Interviewer: The target is a molybdenum cofactor synthesis domain-containing protein from Alphaproteobacteria.

Target sequence: MTKIVTAGVILIGDELLSGRTQDTNLSSIAKFLTPLGVTIGEARIIADNANIISQTVKDFSDRFDYVFTTGGIGPTHDDITADSIASAFGIGISEREDALNVLRKRYSDEELNAARRRMARVPDGAVLIDNPVSQAPGFQTKNVFTMAGVPQIMKGMLADVAHRIEGGAKTFSISVTASGIGEGDAAAPLAAIESQYSGVSLGSYPFFNDDLRGVNFVARGRDMVILDEVKEKLEKLVFELSANE

Starting minibinder: GPIEMLREILANVESMTEEDFIDAYNNMEDAFLDEKAENGVSEDYEDEVWDLIQKAFEAHEAAQ

Predicted structure:
């Protein structure tokens, strides 16, 4: 019935693989795509390596409706993402006047040194992505959206991507909180409830908040009518588990 | 330098407009990227700059 629209996410950075920096961009992209009806099918963290970037971009571009990359589009020699994407598709890359004009909002011609002009080099045919924070543009090549690695800059760029996304089936979620209940006591009943509903997944997530402990039951699916029914069963389960304490 | 600029942003973030913050961030970014392009930077220095950038943005968002 409704098409499932998918995305892949490629997080580029040696600093991510070394553990020097914790990624937050995947969760930001997921939160952006979910209301648009796009499901992330795969995310990868990869090195700042031209061959690895090119191979991953080509693979993801072939397999997913949309691809998002973060990182490697700054002005220094180790910013190699634009060249690697052009290579992935066997297309040229050039310094474009429209990209230079975007940079001129921030820089005079004298200030546009060789390093800064690198940020105006985009794969042939790319459509620029606005950067409301630092002006240096992202770019879309085919189905690949290439964005900055700095989280708040990347989030700003996503505002210009939303209108380019045609989504499909949306995934909804509901949650029910079970205070004072352990995951072990819920495992079998949760599995039993999940088995009654095709297309619904159930999870349990323990929490500790301000001296409160318990479990959040979360149901995910594509039909809110079904999820409302699941919610009622989860509420009944919470009542039953509390009665056995 | 960039570290001092970021610390100045953090010290004043509650009184900064969005325009003030963006201008200050961009001035810091220019200084850092110029230094990196001219001389290179150590991983430890770049990690410290990155950490302070994240703190500056988080503090600005919280102040809004």
């Amino acid at each position: 019935m409704t098409k499932i629209v998918t995305a892949g996410v490629i997080l580029i950075g040696d600093e991510l693989l070394s553990g020097r920096t914790q990624d937050t961009n995947l969760s930001s992209i997921a939160k952006f795509l979910t209301p648009l009806g796009v499901t992330i099918g795969e995310a990868r963290i990869i090195a700042d390596n031209a061959n690895i970037i090119s191979q991953t971009v080509k693979d993801f571009s072939d397999r997913f409706d949309y691809v998002f990359t973060t990182g490697g589009i700054g002005p220094t020699h180790d910013d190699i993402t634009a060249d690697s994407i052009a290579s992935a598709f066997g297309i040229g890359i050039s310094e474009r006047e429209d990209a230079l004009n975007v940079l001129r909002k921030r820089y005079s011609d004298e200030e546009l040194n060789a390093a800064r002009r690198r940020m105006a080099r985009v794969p042939d045919g790319a459509v620029l992505i606005d950067n409301p924070v630092s002006q240096a543009p992202g770019f879309q090549t085919k189905n690949v959206f290439t964005m900055a690695g700095v989280p708040q800059i990347m989030k700003g760029m996503l505002a210009d991507v939303a209108h380019r996304i045609e989504g499909g089936a949306k995934t909804f979620s509901i949650s029910v909180t079970a205070s004072g209940i352990g995951e072990g006591d819920a495992a079998a009943p949760l599995a039993a409830i999940e088995s009654q509903y095709s297309g619904v997944s159930l999870g349990s997530y323990p929490f500790f908040n301000d001296d409160l402990r318990g479990v959040n039951f979360v149901a995910r699916g594509r039909d809110m009518v079904i999820l409302d029914e699941v919610k009622e069963k989860l509420e009944k389960l919470v009542f039953e588990l509390s009665a056995n304490e | 330098g960039p570290i001092e600029m970021l610390r100045e942003i953090l010290a004043n973030v509650e009184s900064m407009t969005e325009e003030d913050f963006i201008d200050a961030y961009n001035n810091m970014e220019d200084a850092f990227l110029d230094e990196k392009a001219e001389n290179g930077v150590s991983e430890d220095y770049e990690d410290e700059v990155w950490d302070l950038i994240q703190k500056a943005f988080e503090a600005h968002e919280a102040a809004q």

Designer: Every structure and binding outcome discussed here is a computational prediction, not a measurement.

Interviewer: The first round makes L33I in the binder. What happens?

Designer: Predicted binding is essentially unchanged, so the starting design remains the baseline. On the binder's second helix, isoleucine rests against the target's P75 as leucine does, a similar hydrophobic group doing the same job.

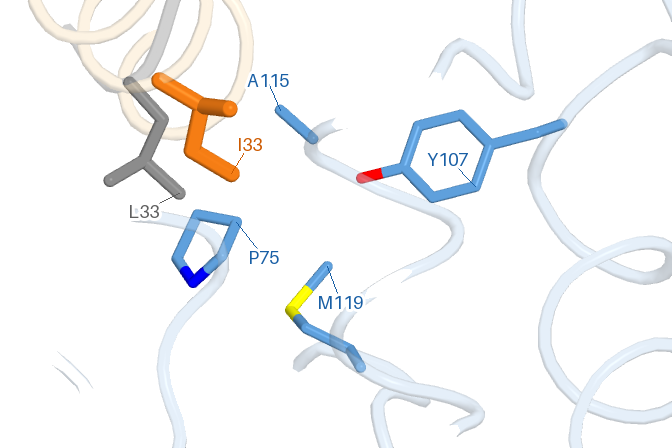
L33I near the target's P75, Y107, A115 and M119, with the old side chain gray, the new one orange and target residues blue. Here and below, any dashes link polar atoms that lie close in one sampled model; the text goes by what most predictions agree on, which may be fewer bonds.

Interviewer: And D23K?

Designer: It ranks about level and is not kept. Neither side chain at this second-helix position holds a steady contact with the target, which probably explains why reversing the charge matters little.

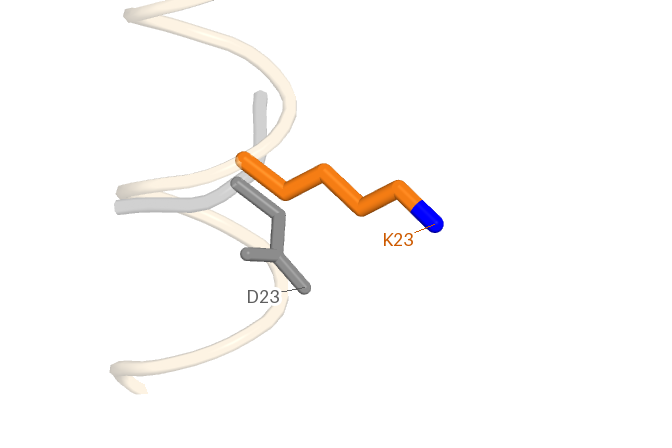
D23K, with no target residue close enough to draw.

Interviewer: What about F57R?

Designer: It underperforms badly in silico and is dropped. F57, on the binder's third helix, lies against the target's Q152. With arginine, the binder cannot be placed reliably, suggesting that a charged, flexible chain is a poor substitute for the nonpolar ring.

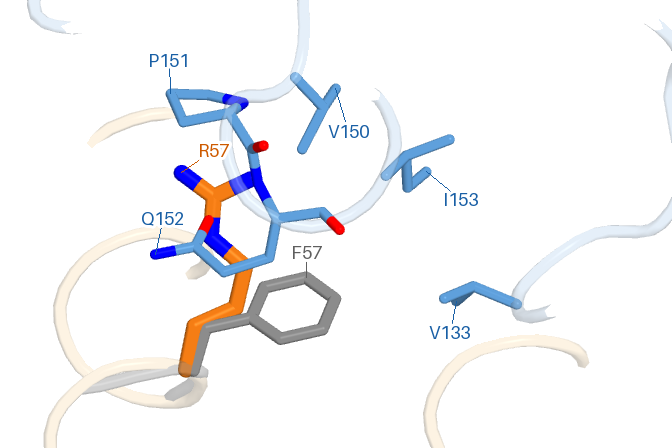
F57R laid onto the earlier design's pose, near the target's V133, V150, Q152 and I153.

Interviewer: Next come K36P and E43K together.

Designer: The pair ranks far worse and is discarded, with no dependable binding pose. In the baseline, the binder's K36 touches the target's T76 and forms a salt bridge with D78, while the binder's E43 pairs with the target's R20. Both charge pairings are removed, and proline may also disrupt the second helix. This round cannot separate those effects.

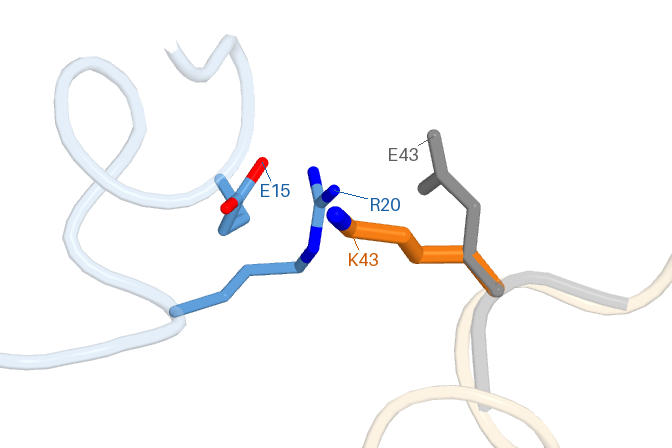
E43K laid onto the earlier design's pose, near the target's E15 and R20.

Interviewer: How do D30Y and I53L fare?

Designer: Predicted binding is sharply reduced, the placement becomes uncertain, and neither is kept. The binder's D30 forms salt bridges with the target's R106 and R116 and a hydrogen bond with Y107, whereas its I53 only grazes the target's V150. A bulky tyrosine may not fit the aspartate's place, though the edits are not tested apart.

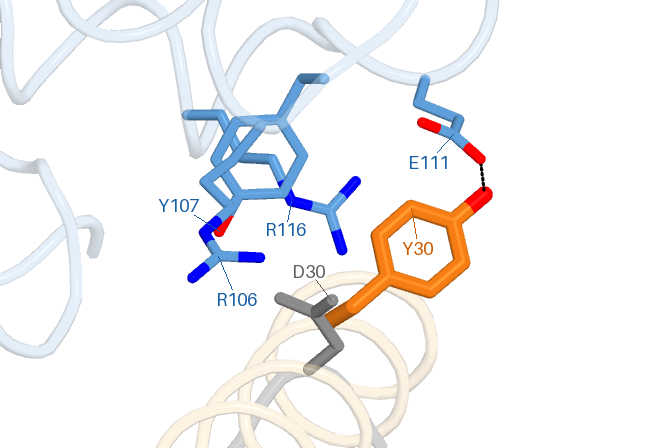
D30Y near the target's R106, Y107, E111 and R116.

Interviewer: Suppose L33I is combined with Q54L.

Designer: That outperforms the baseline in silico, and both edits carry forward. The binder's I33 still meets the target's P75, and its L54 takes over glutamine's contact with P151. Nearby, the binder's I53 now settles against the target's V150. Since L33I alone is neutral, the gain probably involves leucine suiting this nonpolar patch, alone or in concert with the isoleucine.

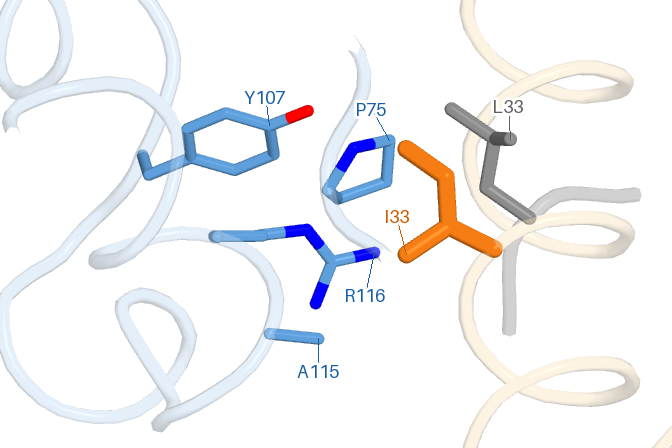
L33I near the target's P75, Y107, A115 and R116.

Interviewer: What do E29L and E61K do?

Designer: They are expected to hurt, so the baseline stands. At binder position 29, leucine gives up a salt bridge with the target's R106 and merely brushes S134. At position 61, lysine puts a positive charge beside the target's K155. Either the lost attraction or the new repulsion could be responsible.

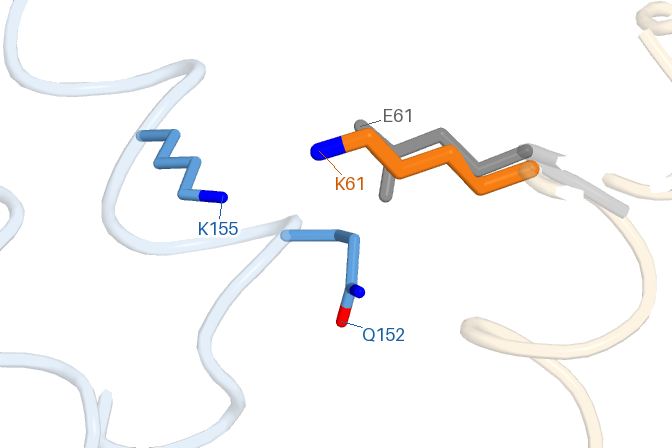
E61K near the target's Q152 and K155.

Interviewer: And E43K on its own?

Designer: It ranks better and joins the baseline. By this stage the binder's E43 has no stable target contact, and lysine makes none either. The binder's F57 gains packing against the target's V133 and I153, but the contacts don't explain how the edit brings that about. The result casts suspicion on proline in the earlier pairing, although the baseline has changed since.

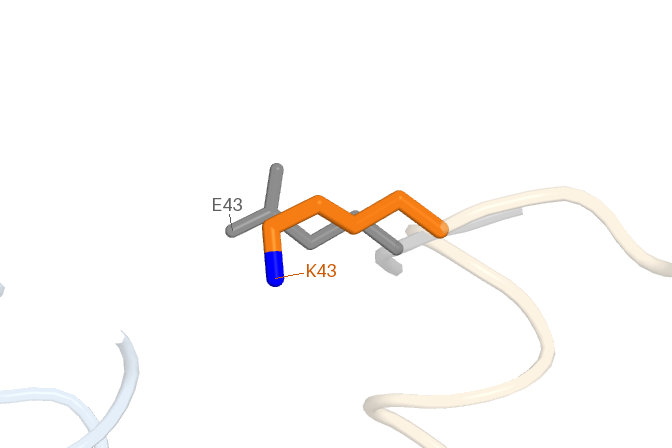
E43K, with no target residue close enough to draw.

Interviewer: Now N26I with D34W.

Designer: These rank much worse, leave no trustworthy pose, and are set aside. The binder's N26 hydrogen-bonds to the backbone of the target's V133, which an isoleucine side chain cannot do. Tryptophan removes the salt bridge from the binder's D34 to the target's R116. This polar stretch seems to need polar partners, though either edit could dominate.

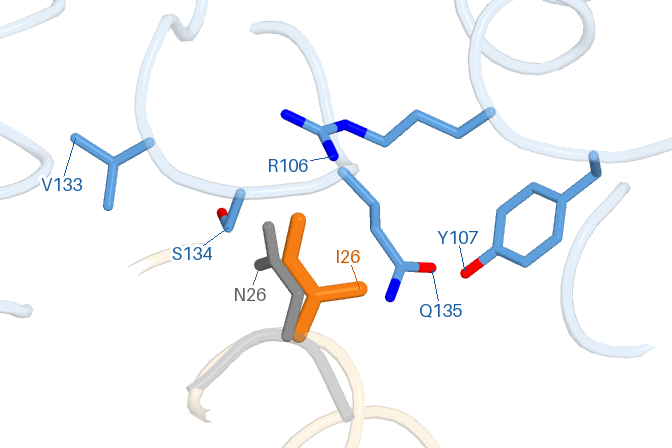
N26I near the target's R106, Y107, V133, S134 and Q135.

Interviewer: What about E29S?

Designer: Predicted binding is about the same, and the binder keeps E29. Serine loses the salt bridge to the target's R106 and makes no lasting contact instead. That bridge therefore looks dispensable, which points to E61K, or to leucine itself, in the earlier pair.

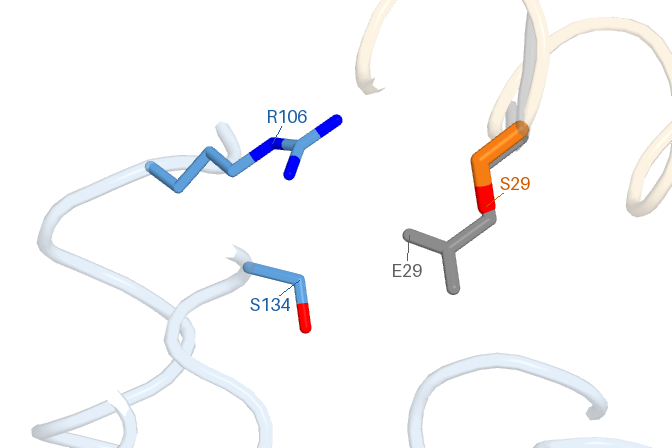
E29S near the target's R106 and S134.

Interviewer: The next round has W50Q and L54V.

Designer: It underperforms by a wide margin in silico and goes no further. The binder's W50 lies against the target's V150, which glutamine hardly reaches, while valine at 54 retains the contact with P151. The binder's D51 also loses its salt bridge to the target's R20. Shrinking both side chains plausibly loosens the third helix's fit.

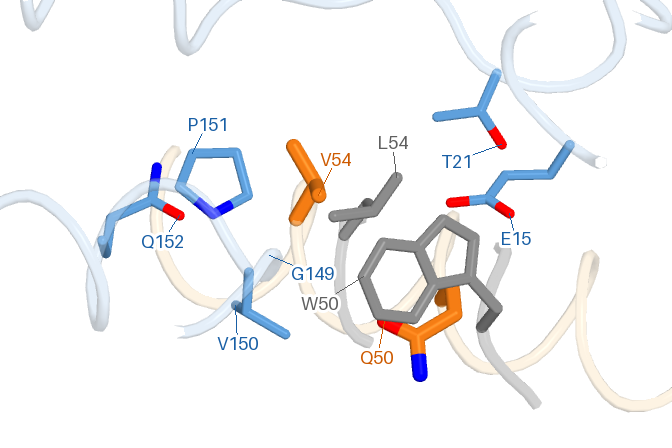
W50Q and L54V near the target's E15, T21, G149, V150 and P151.

Interviewer: How about D51E and F57S?

Designer: Predicted binding is reduced, and both are dropped. Glutamate at binder position 51 touches the target's R20 and T21 but lacks aspartate's salt bridge to R20. Serine at 57 hydrogen-bonds to the target's Q152, yet abandons the ring's packing on V133, V150 and I153. The new bonding apparently cannot cover those losses.

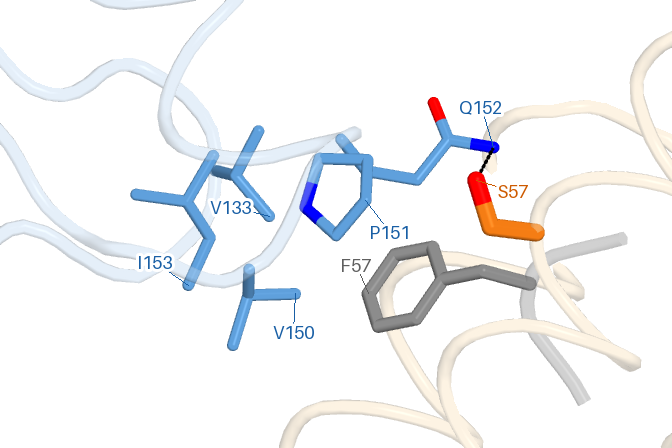
F57S near the target's V133, V150, Q152 and I153.

Interviewer: And F57H alone?

Designer: It is expected to hurt a great deal, so phenylalanine stays. Histidine still touches the target's V150 and hydrogen-bonds to Q152, but loses V133 and I153, and the binder's E61 loses its own bond to Q152. Taken with arginine and serine, this suggests the site wants a large hydrophobic group, and a polar ring is not enough.

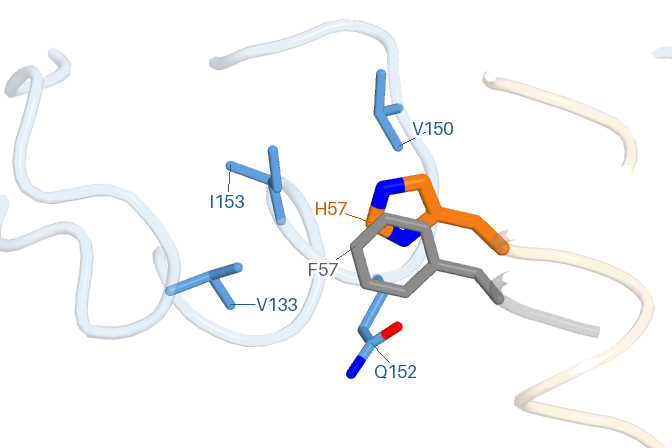
F57H near the target's V133, V150, Q152 and I153.

Interviewer: Then N26H with D30T?

Designer: Predicted binding is improved, making this the new baseline. Histidine at binder position 26 preserves the hydrogen bond to the target's V133 backbone, still bonds to R106, and adds packing on S134 and Q135. Threonine at 30 gives up the salt bridges to the target's R106 and R116 but hydrogen-bonds to Y107 and Q135. The binder's E29 also switches from the target's R106 to Q135. This network around Q135 may outweigh the lost charge pairs, though neither edit can be credited alone.

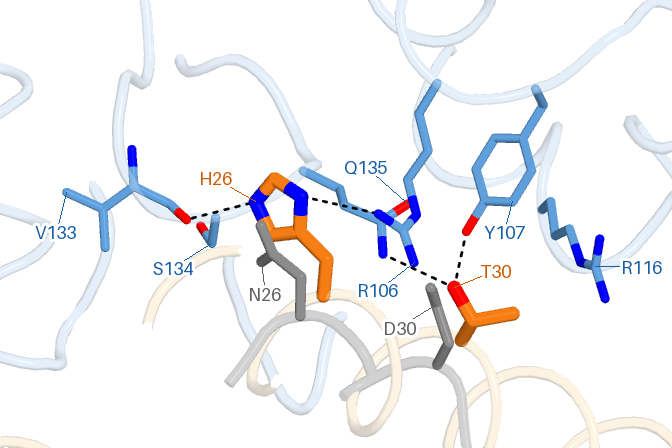
N26H and D30T near the target's R106, Y107, V133, S134 and Q135.

Interviewer: What comes of I22F and D23E?

Designer: They rank worse and are not retained. Both turn glancing contacts into closer ones: the binder's F22 packs against the target's V133, and its E23 forms a salt bridge with R106. However, the binder's H26 stops packing on the target's Q135. The added contacts may disturb a better arrangement next door.

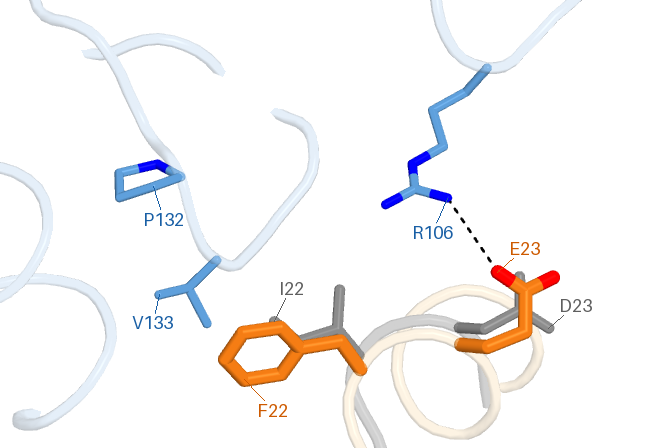
I22F and D23E near the target's R106, P132 and V133.

Interviewer: Next, I33V and E61S.

Designer: Predicted binding is greatly reduced, so the baseline holds. The binder's I33 now sits against the target's A115, R116 and M119, whereas the shorter valine touches P75 instead. Serine at 61 loses glutamate's hydrogen bond to the target's Q152 and salt bridge to K155. The binder's H26 also lets go of the target's V133 backbone. Weakening both helices at once may explain the size of the drop.

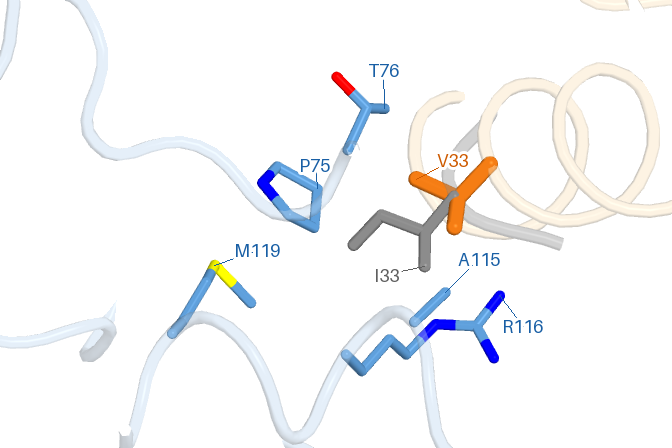
I33V near the target's P75, A115, R116 and M119.

Interviewer: What about E48Q and E61D?

Designer: The pair ranks roughly even with the baseline and is not adopted. The binder's E48 only skims the target's R20, so glutamine has little to lose. Aspartate at 61 keeps the hydrogen bond to the target's Q152 without the K155 salt bridge, suggesting that this bridge is not essential.

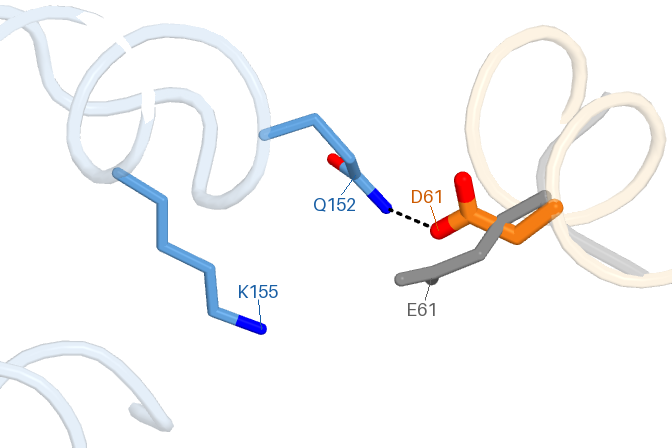
E61D near the target's Q152 and K155.

Interviewer: And D23N with Y25M?

Designer: They underperform heavily in silico, with no convincing pose, and are left out. The binder's D23 has only a marginal contact with the target's R106, while its Y25 rests on S134 and I153. Since position 23 tolerates lysine in the starting design, losing the tyrosine ring is the likelier cause, though it is not isolated.

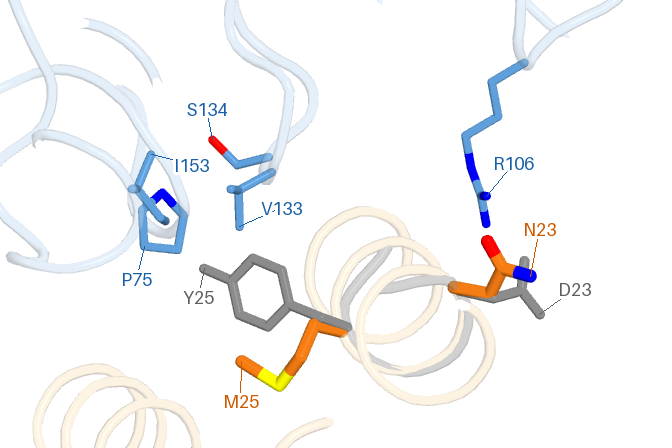
D23N and Y25M laid onto the earlier design's pose, near the target's R106, V133, S134 and I153.

Interviewer: Which design comes out best overall?

Designer: The one carrying N26H, D30T, L33I, E43K and Q54L. It ranks far better than the start, and its interface is predicted with confidence.

Final sequence: GPIEMLREILANVESMTEEDFIDAYHNMETAFIDEKAENGVSKDYEDEVWDLILKAFEAHEAAQ

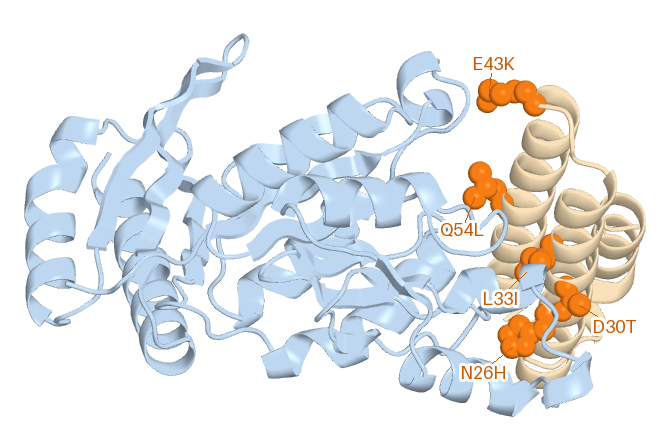
The whole final complex, with the target pale blue, the binder pale orange and side chains that differ from the start as orange spheres.

Interviewer: So what does this target want from a binder?

Designer: The predictions favor a hydrophobic face on the binder's third helix. W50, I53, L54 and F57 gather around the target's V150, with F57 also reaching V133 and I153. Phenylalanine at 57 has the most direct support. Acidic side chains flank that face, with D51 pairing with the target's R20 and position 61 bonding to Q152.

On the second helix, they favor hydrogen-bonding side chains at 26 and 30, with histidine and threonine engaging the target's R106, Y107 and V133 to Q135 loop. Around them, Y25 supplies aromatic packing, I33 covers the target's A115 and M119, and D34 pairs with R116. Away from the contacts, lysine is favored at 43.

They disfavor polar replacements at binder position 57. On the weaker evidence of paired edits, it is also best to avoid shrinking 25, 33, 50 or 54, putting bulky aromatics at 30 or 34, placing proline within the second helix, or setting a positive charge beside the target's K155.